# Mutating a nanobody against ribosomal protein bS16

The nanobody covers a mostly helical surface of bS16, a protein of the bacterial small ribosomal subunit. This surface mixes nonpolar side chains with polar and charged ones. Every structure and binding effect described here is computed rather than measured.

Target sequence: MSVKLRLTRMGNKKRSFFRIVATNTASRRDGRPLEFLGYYNPQVSPADIKIDTDKVQKWMDLGAEMSDTVRSLMKQYAKKADA

Starting nanobody: QVQLQQSGGGLVQAGGSLRLSCAASGRTSSGYVMGWFRQAPGKEREFVGGIIWIIDYETYADSVRGRFTISRDDAKATVYLQMNSLKPEDTAVYYCATAPRFSPHIPRAPYDIWGQGTQVTVSS

Predicted starting complex, target first:
């Protein structure tokens, strides 16, 4: 069973707000995530990024694949902490 | 269980280059953050640079930025520190370390496994 960390859009088409989630790539039946990992709100400046790094670590230790978009957000998050 | 084996180092003239290696014994790293530190005689250990492995994000101390570069070889579970344009003030024992959990603030990650250290001496 493979798991992917990815973004899902939340809310309506007028206001984009994203959840960062762990999902089972084999199951597209309900689209329901295995776990909520955080969020990304690009509508504010600077963009609001919140990530539960312990949960991310847990899924990565279990062999999850990280999408390019989540990896990019993790870099932005790390840059903010580094500053 | 996991151990860090360092190699490289030695004596080099100012302006020269060295590459340090840090290999994870037992193949599997216990952490997702790897850092390089150094300690000169009579000084406290200081952060040099580090990397969050799974996102390939690097940061460096201001004193080495632009001169030192971290790279990695995933097949060998090895991290390298390429040190260019070396100065006498870079003389120190260099340590690699890993943290067992993701930490976005690399210098303050909870490093709990340390390599044995390798001496770098830069002569004027």
């Amino acid at each position: 069973m493979s798991v992917k960390l990815r973004l899902t859009r939340m809310g309506n088409k007028k206001r984009s707000f994203f959840r960062i989630v762990a999902t089972n790539t084999a199951s597209r039946r309900d689209g329901r995530p295995l776990e909520f990992l955080g969020y990304y709100n690009p509508q504010v400046s600077p963009a609001d990024i919140k990530i539960d790094t312990d949960k991310v670590q847990k899924w990565m230790d279990l062999g999850a694949e990280m999408s390019d978009t989540v990896r990019s957000l993790m870099k932005q998050y790390a840059k903010k902490a580094d500053a | 269980q996991v151990q860090l084996q360092q190699s490289g180092g030695g004596l080099v003239q100012a302006g020269g280059s060295l590459r340090l290696s840090c290999a994870a014994s037992g193949r599997t790293s216990s952490g997702y953050v790897m850092g390089w530190f150094r300690q000169a005689p009579g000084k406290e250990r200081e952060f040099v640079g580090g990397i969050i492995w799974i996102i390939d994000y690097e940061t460096y101390a201001d004193s080495v930025r632009g001169r030192f570069t971290i790279s990695r070889d995933d097949a060998k579970a090895t991290v390298y520190l390429q040190m260019n344009s070396l100065k006498p003030e870079d003389t120190a024992v260099y340590y690699c370390a890993t943290a067992p959990r993701f930490s976005p603030h690399i210098p303050r990650a909870p490093y709990d496994i340390w390599g044995q250290g390798t001496q770098v001496t830069v002569s004027s």

Mutations are always in the nanobody, whose binding loops are CDR1, CDR2 and CDR3. Each mutant is compared with its parent, the best design so far.

## I55Y

Problem: I55 in CDR2 rests against target M66, R71, M74 and K75. How does tyrosine fare here?

Solution: It is strongly disfavored by the calculation. Y55 loses target M66 while keeping the other partners, which suggests that the bulkier ring cannot settle where isoleucine does.

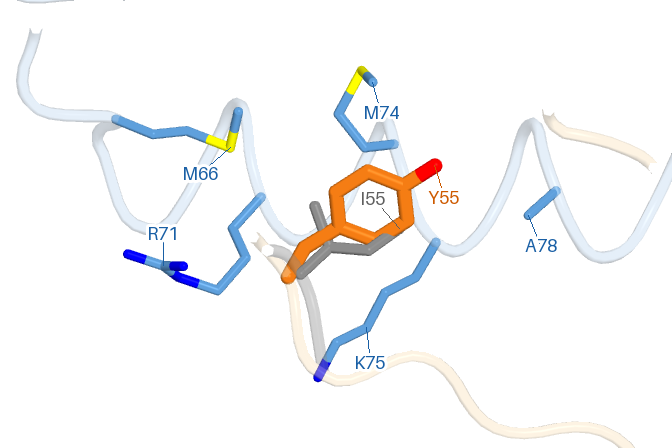
I55Y near target M66, R71, M74 and K75, with the old side chain gray, the new one orange and target residues blue. Only one of the repeated predictions is pictured each time, with dashes for its possible hydrogen bonds; the description keeps to bonds found in a majority of the models.

## P104F

Problem: P104 in CDR3 lies against target Y77 and A78. What does phenylalanine do?

Solution: The mutant is more likely to bind, by the model, and becomes the parent. F104 keeps both contacts and adds target I51, T53 and M74, probably filling a largely nonpolar patch beyond proline's reach.

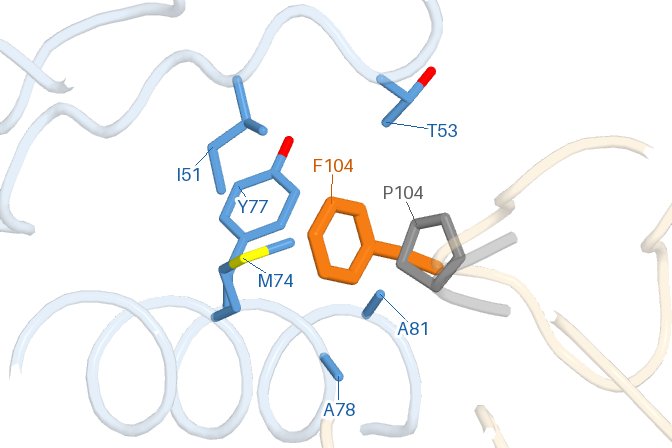
P104F near target I51, T53, M74, Y77 and A78.

## R101G

Problem: R101 in CDR3 forms a salt bridge with target D54. What follows from a change to glycine?

Solution: The calculation disfavors it. G101 only grazes target Q57. Losing the charge pair is the likely cost, and glycine may also loosen the loop.

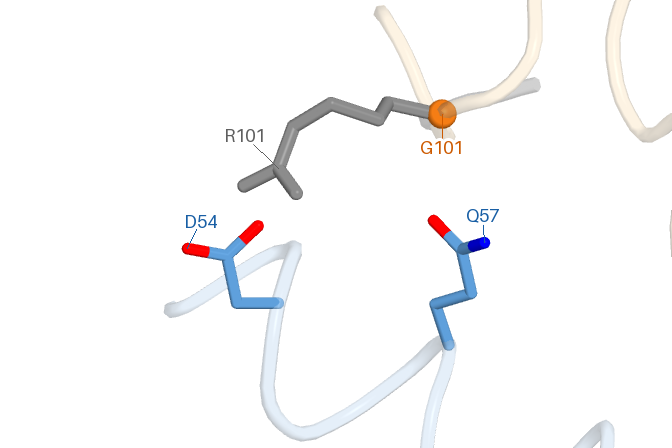
R101G beside target D54 and Q57.

## F104T

Problem: Binder F104 spans target I51, T53, M74, Y77 and A78. How does threonine compare?

Solution: By the model, this mutant is less likely to bind. T104 reaches only target Y77 and A78, as proline did, and seems too small to cover the patch.

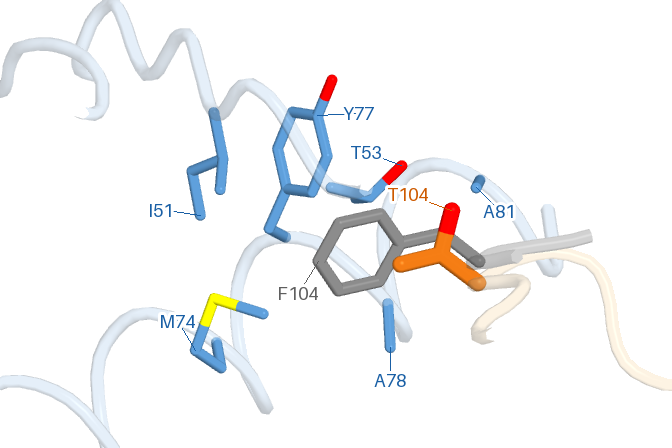
F104T with target I51, T53, M74, Y77 and A78.

## Y57L

Problem: Y57 in CDR2 lies along target A78 and K79 and hydrogen-bonds to target D82. What is the effect of leucine?

Solution: Leucine is disfavored by the calculation. It merely brushes target K75, A78 and K79, and the hydrogen bond disappears. Binder T59, F102 and F104 also lose some packing, so tyrosine may help seat the wider interface.

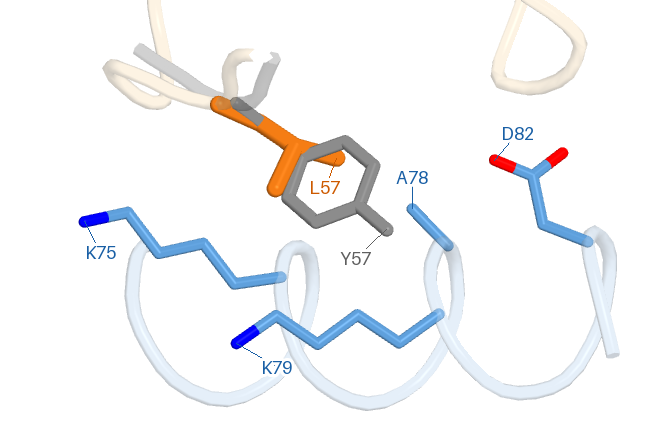
Y57L near target K75, A78, K79 and D82.

## F102N

Problem: F102 in CDR3 sits among target T53, V56, Q57 and M74, with a backbone hydrogen bond to that glutamine. What happens with asparagine?

Solution: Binding becomes far less likely, by the model. N102 has only glancing contact with target T53 and Q57, and binder Y32 loses its hold on target Q57 and D61. A small polar group apparently cannot replace the ring's packing.

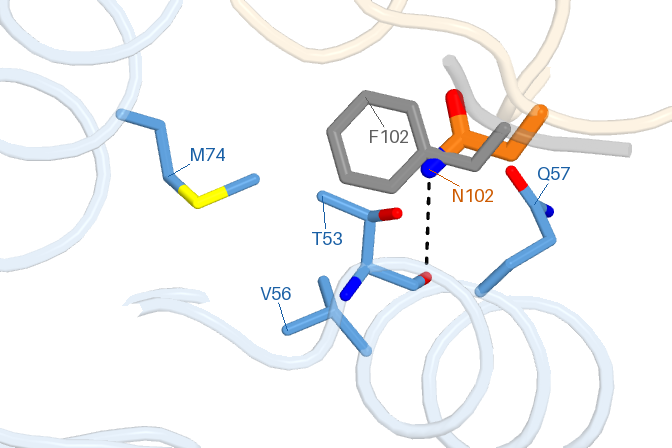
F102N among target T53, V56, Q57 and M74.

## F102Y

Problem: Tyrosine adds a hydroxyl to the same binder ring, which contacts target T53, V56, Q57 and M74. How does the prediction respond?

Solution: The calculation strongly disfavors the mutant. Y102 keeps all those contacts and the backbone hydrogen bond, and binder R101 gains packing against target Q57, so the contacts do not explain the result. One possibility is that the hydroxyl is buried without a polar partner.

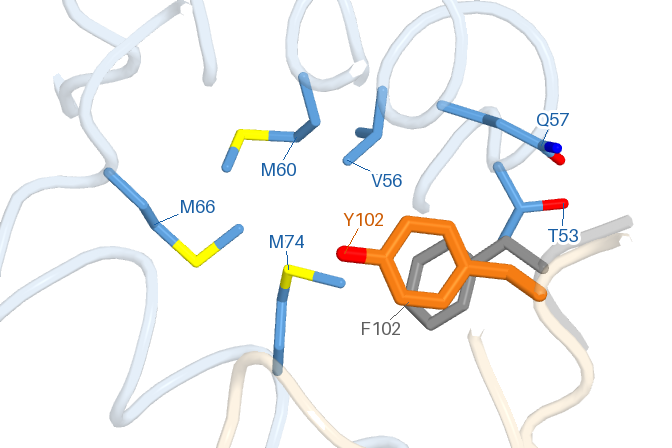
F102Y among target T53, V56, Q57, M60, M66 and M74.

## F104Y

Problem: Binder F104 touches target I51, T53, M74, Y77 and A78. What does a hydroxyl do on this ring?

Solution: It makes the nanobody less likely to bind, by the model. Y104 loses target I51 and retains the rest, perhaps because a polar tip is poorly suited to that nonpolar neighbor.

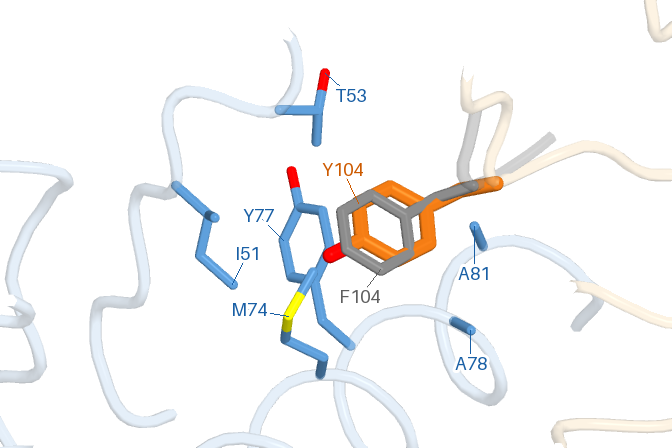
F104Y beside target I51, T53, M74, Y77 and A78.

## Y57R

Problem: Binder Y57 contacts target A78 and K79 and hydrogen-bonds to the target's acidic D82. How does positively charged arginine fare?

Solution: Arginine is heavily disfavored by the calculation. It keeps the packing and forms a salt bridge with target D82, but binder T59 loses its contacts with that aspartate. The new charge pair may not repay this loss, especially beside the target's positive K75 and K79.

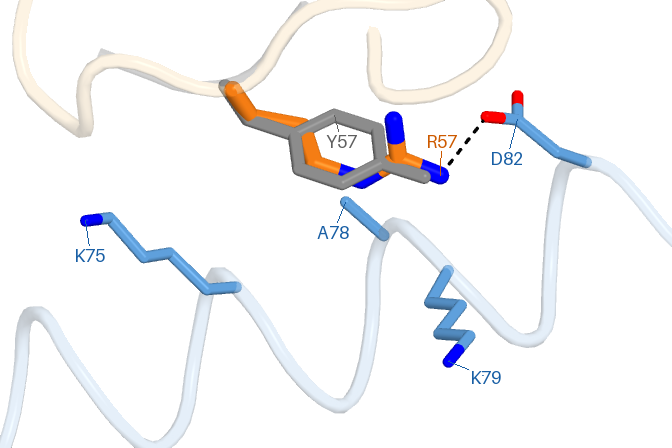
Y57R with target K75, A78, K79 and D82.

## A99V

Problem: A99 in CDR3 makes no lasting contact with the target. What comes of a change to valine?

Solution: The mutant is favored by the calculation and becomes the parent, now A99V+P104F. V99 has no lasting target contact either, but the interface shifts. Binder S30 gains a backbone hydrogen bond to target Q57, and binder Y57 and P107 gain packing against target D82. Meanwhile, binder Y32 and F102 stop packing against target D61 and M74, respectively, and binder T59 loses its hydrogen bond. Valine may act indirectly by adjusting how the loops sit.

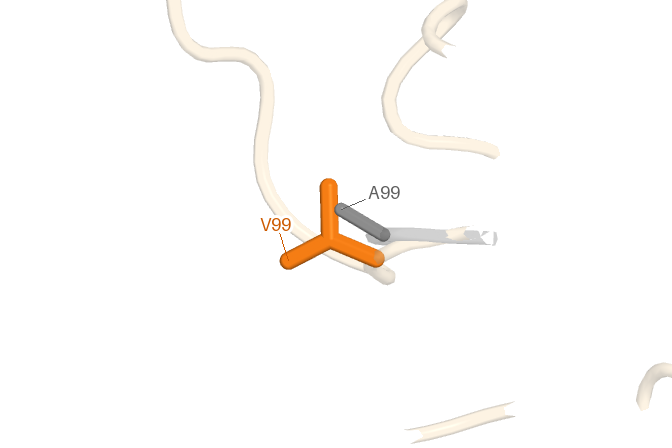
A99V, with no target residue close enough to be drawn.

## P107V

Problem: P107 in CDR3 leans on target D82. How does valine compare?

Solution: The mutant is about as likely to bind, by the model, so the parent stays. V107 keeps the contact, and the backbones of binder V107 and I106 hydrogen-bond to target D82, as does that of binder D56 to target K75. Binder Y57 loses its packing against target D82, so gains and losses may cancel.

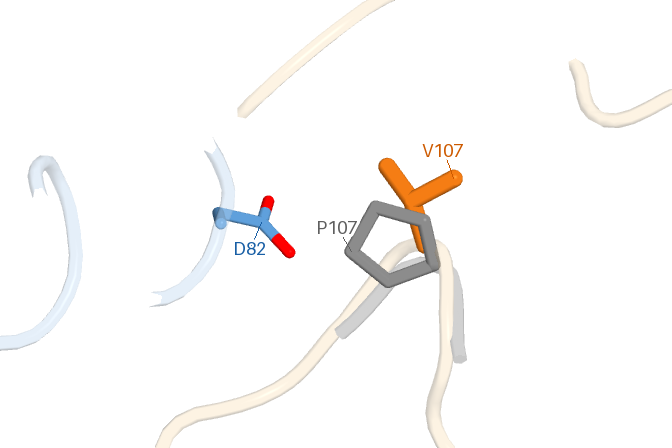
P107V beside target D82.

## Y57Q

Problem: Binder Y57 now lies against target A78, K79 and D82, hydrogen-bonding to the last. What does glutamine do?

Solution: The calculation disfavors it by a wide margin. The new side chain touches only target K79. Other contacts rearrange, with binder Y32 losing target M60 and binder F102 regaining target M74. Taken with leucine and arginine, this suggests that the site suits tyrosine's combination of ring and hydroxyl.

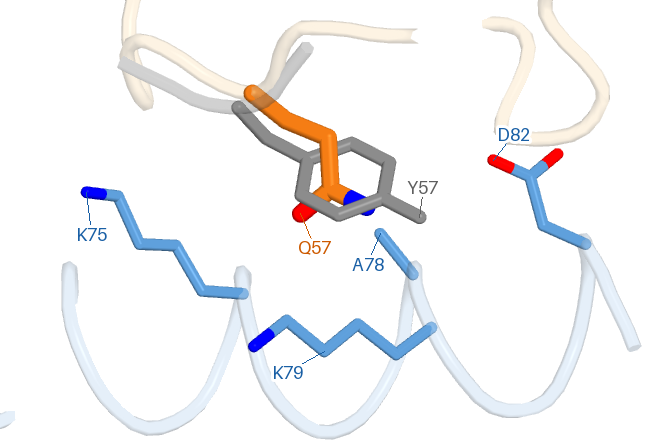
Y57Q near target K75, A78, K79 and D82.

## I54S

Problem: I54 in CDR2 rests on target M60. What is the outcome with serine?

Solution: The model rates the mutant far less likely to bind. S54 makes a backbone hydrogen bond to target R71, but both it and binder Y32 lose target M60, and binder S30 and Y32 lose hydrogen bonds. Isoleucine's nonpolar bulk probably covers the methionine and helps position CDR1.

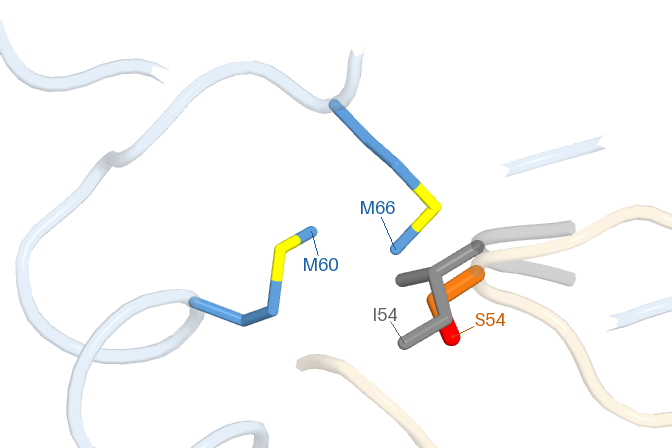
I54S beside target M60 and M66.

## I106N

Problem: I106 in CDR3 only skims target D82. What happens with asparagine?

Solution: This mutation is strongly disfavored by the calculation. N106 has no persistent target contact. CDR2 gains hydrogen bonds, while binder S30 loses target Q57 and binder Y32 loses target M60 and the backbone of target D61. Isoleucine may support the loop arrangement from within the nanobody.

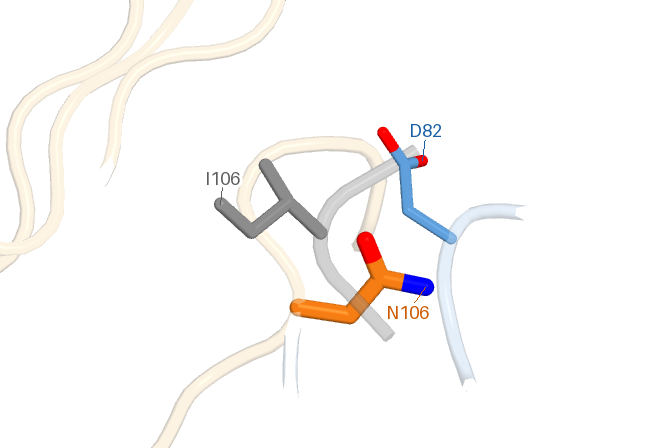
I106N near target D82.

## S29R

Problem: S29 in CDR1 hydrogen-bonds to target D61. What does arginine bring?

Solution: The calculation shows no real preference, and the parent is retained. R29 forms a salt bridge with target D61 and lies against target Q57. The cost of restraining and partly dehydrating a long charged side chain may offset these contacts.

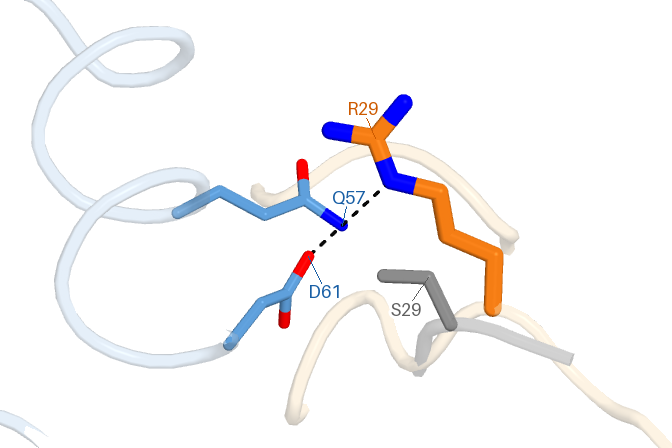
S29R with target Q57 and D61.

## I106H

Problem: Binder I106 makes only faint contact with target D82. How does histidine fare in its place?

Solution: By the model, the mutant is much less likely to bind. H106 grazes target A78, A81 and D82, while binder S30 and Y32 lose their hydrogen bonds to target Q57 and D61. As with asparagine, the disturbance in CDR1 points to a possible structural role for isoleucine.

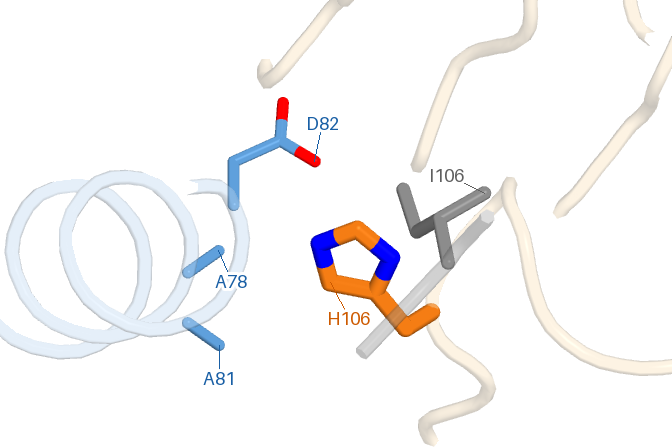
I106H near target A78, A81 and D82.

## What bS16 wants from a binder

The best design is A99V+P104F, which the calculation strongly favors over the starting nanobody.

Final sequence: QVQLQQSGGGLVQAGGSLRLSCAASGRTSSGYVMGWFRQAPGKEREFVGGIIWIIDYETYADSVRGRFTISRDDAKATVYLQMNSLKPEDTAVYYCATVPRFSFHIPRAPYDIWGQGTQVTVSS

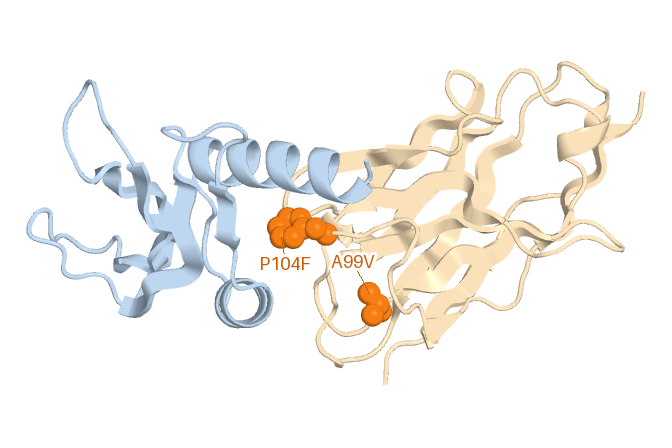
The final complex, with the target pale blue, the binder pale orange and the side chains changed by A99V+P104F as orange spheres.

The predictions favor phenylalanine at binder positions 102 and 104, together covering target I51, T53, V56, Q57, M74, Y77 and A78. In CDR2, they favor isoleucine at 54 and 55 against the target's methionines, and tyrosine at 57 for packing and a hydrogen bond to target D82. Polar contacts complete the modelled interface: binder R101 pairs with target D54, and CDR1 hydrogen-bonds to target Q57 and D61. Binder V99 and I106 are preferred despite little direct contact, possibly because branched nonpolar side chains support the loops.

The predictions argue against shrinking either phenylalanine or giving it a hydroxyl. They also disfavor tyrosine at binder position 55, glycine at 101, the polar replacements tried at 54 and 106, and leucine, arginine or glutamine at 57. Binder positions 29 and 107 tolerate the changes tried, but an added salt bridge or hydrogen bond does not by itself improve predicted binding.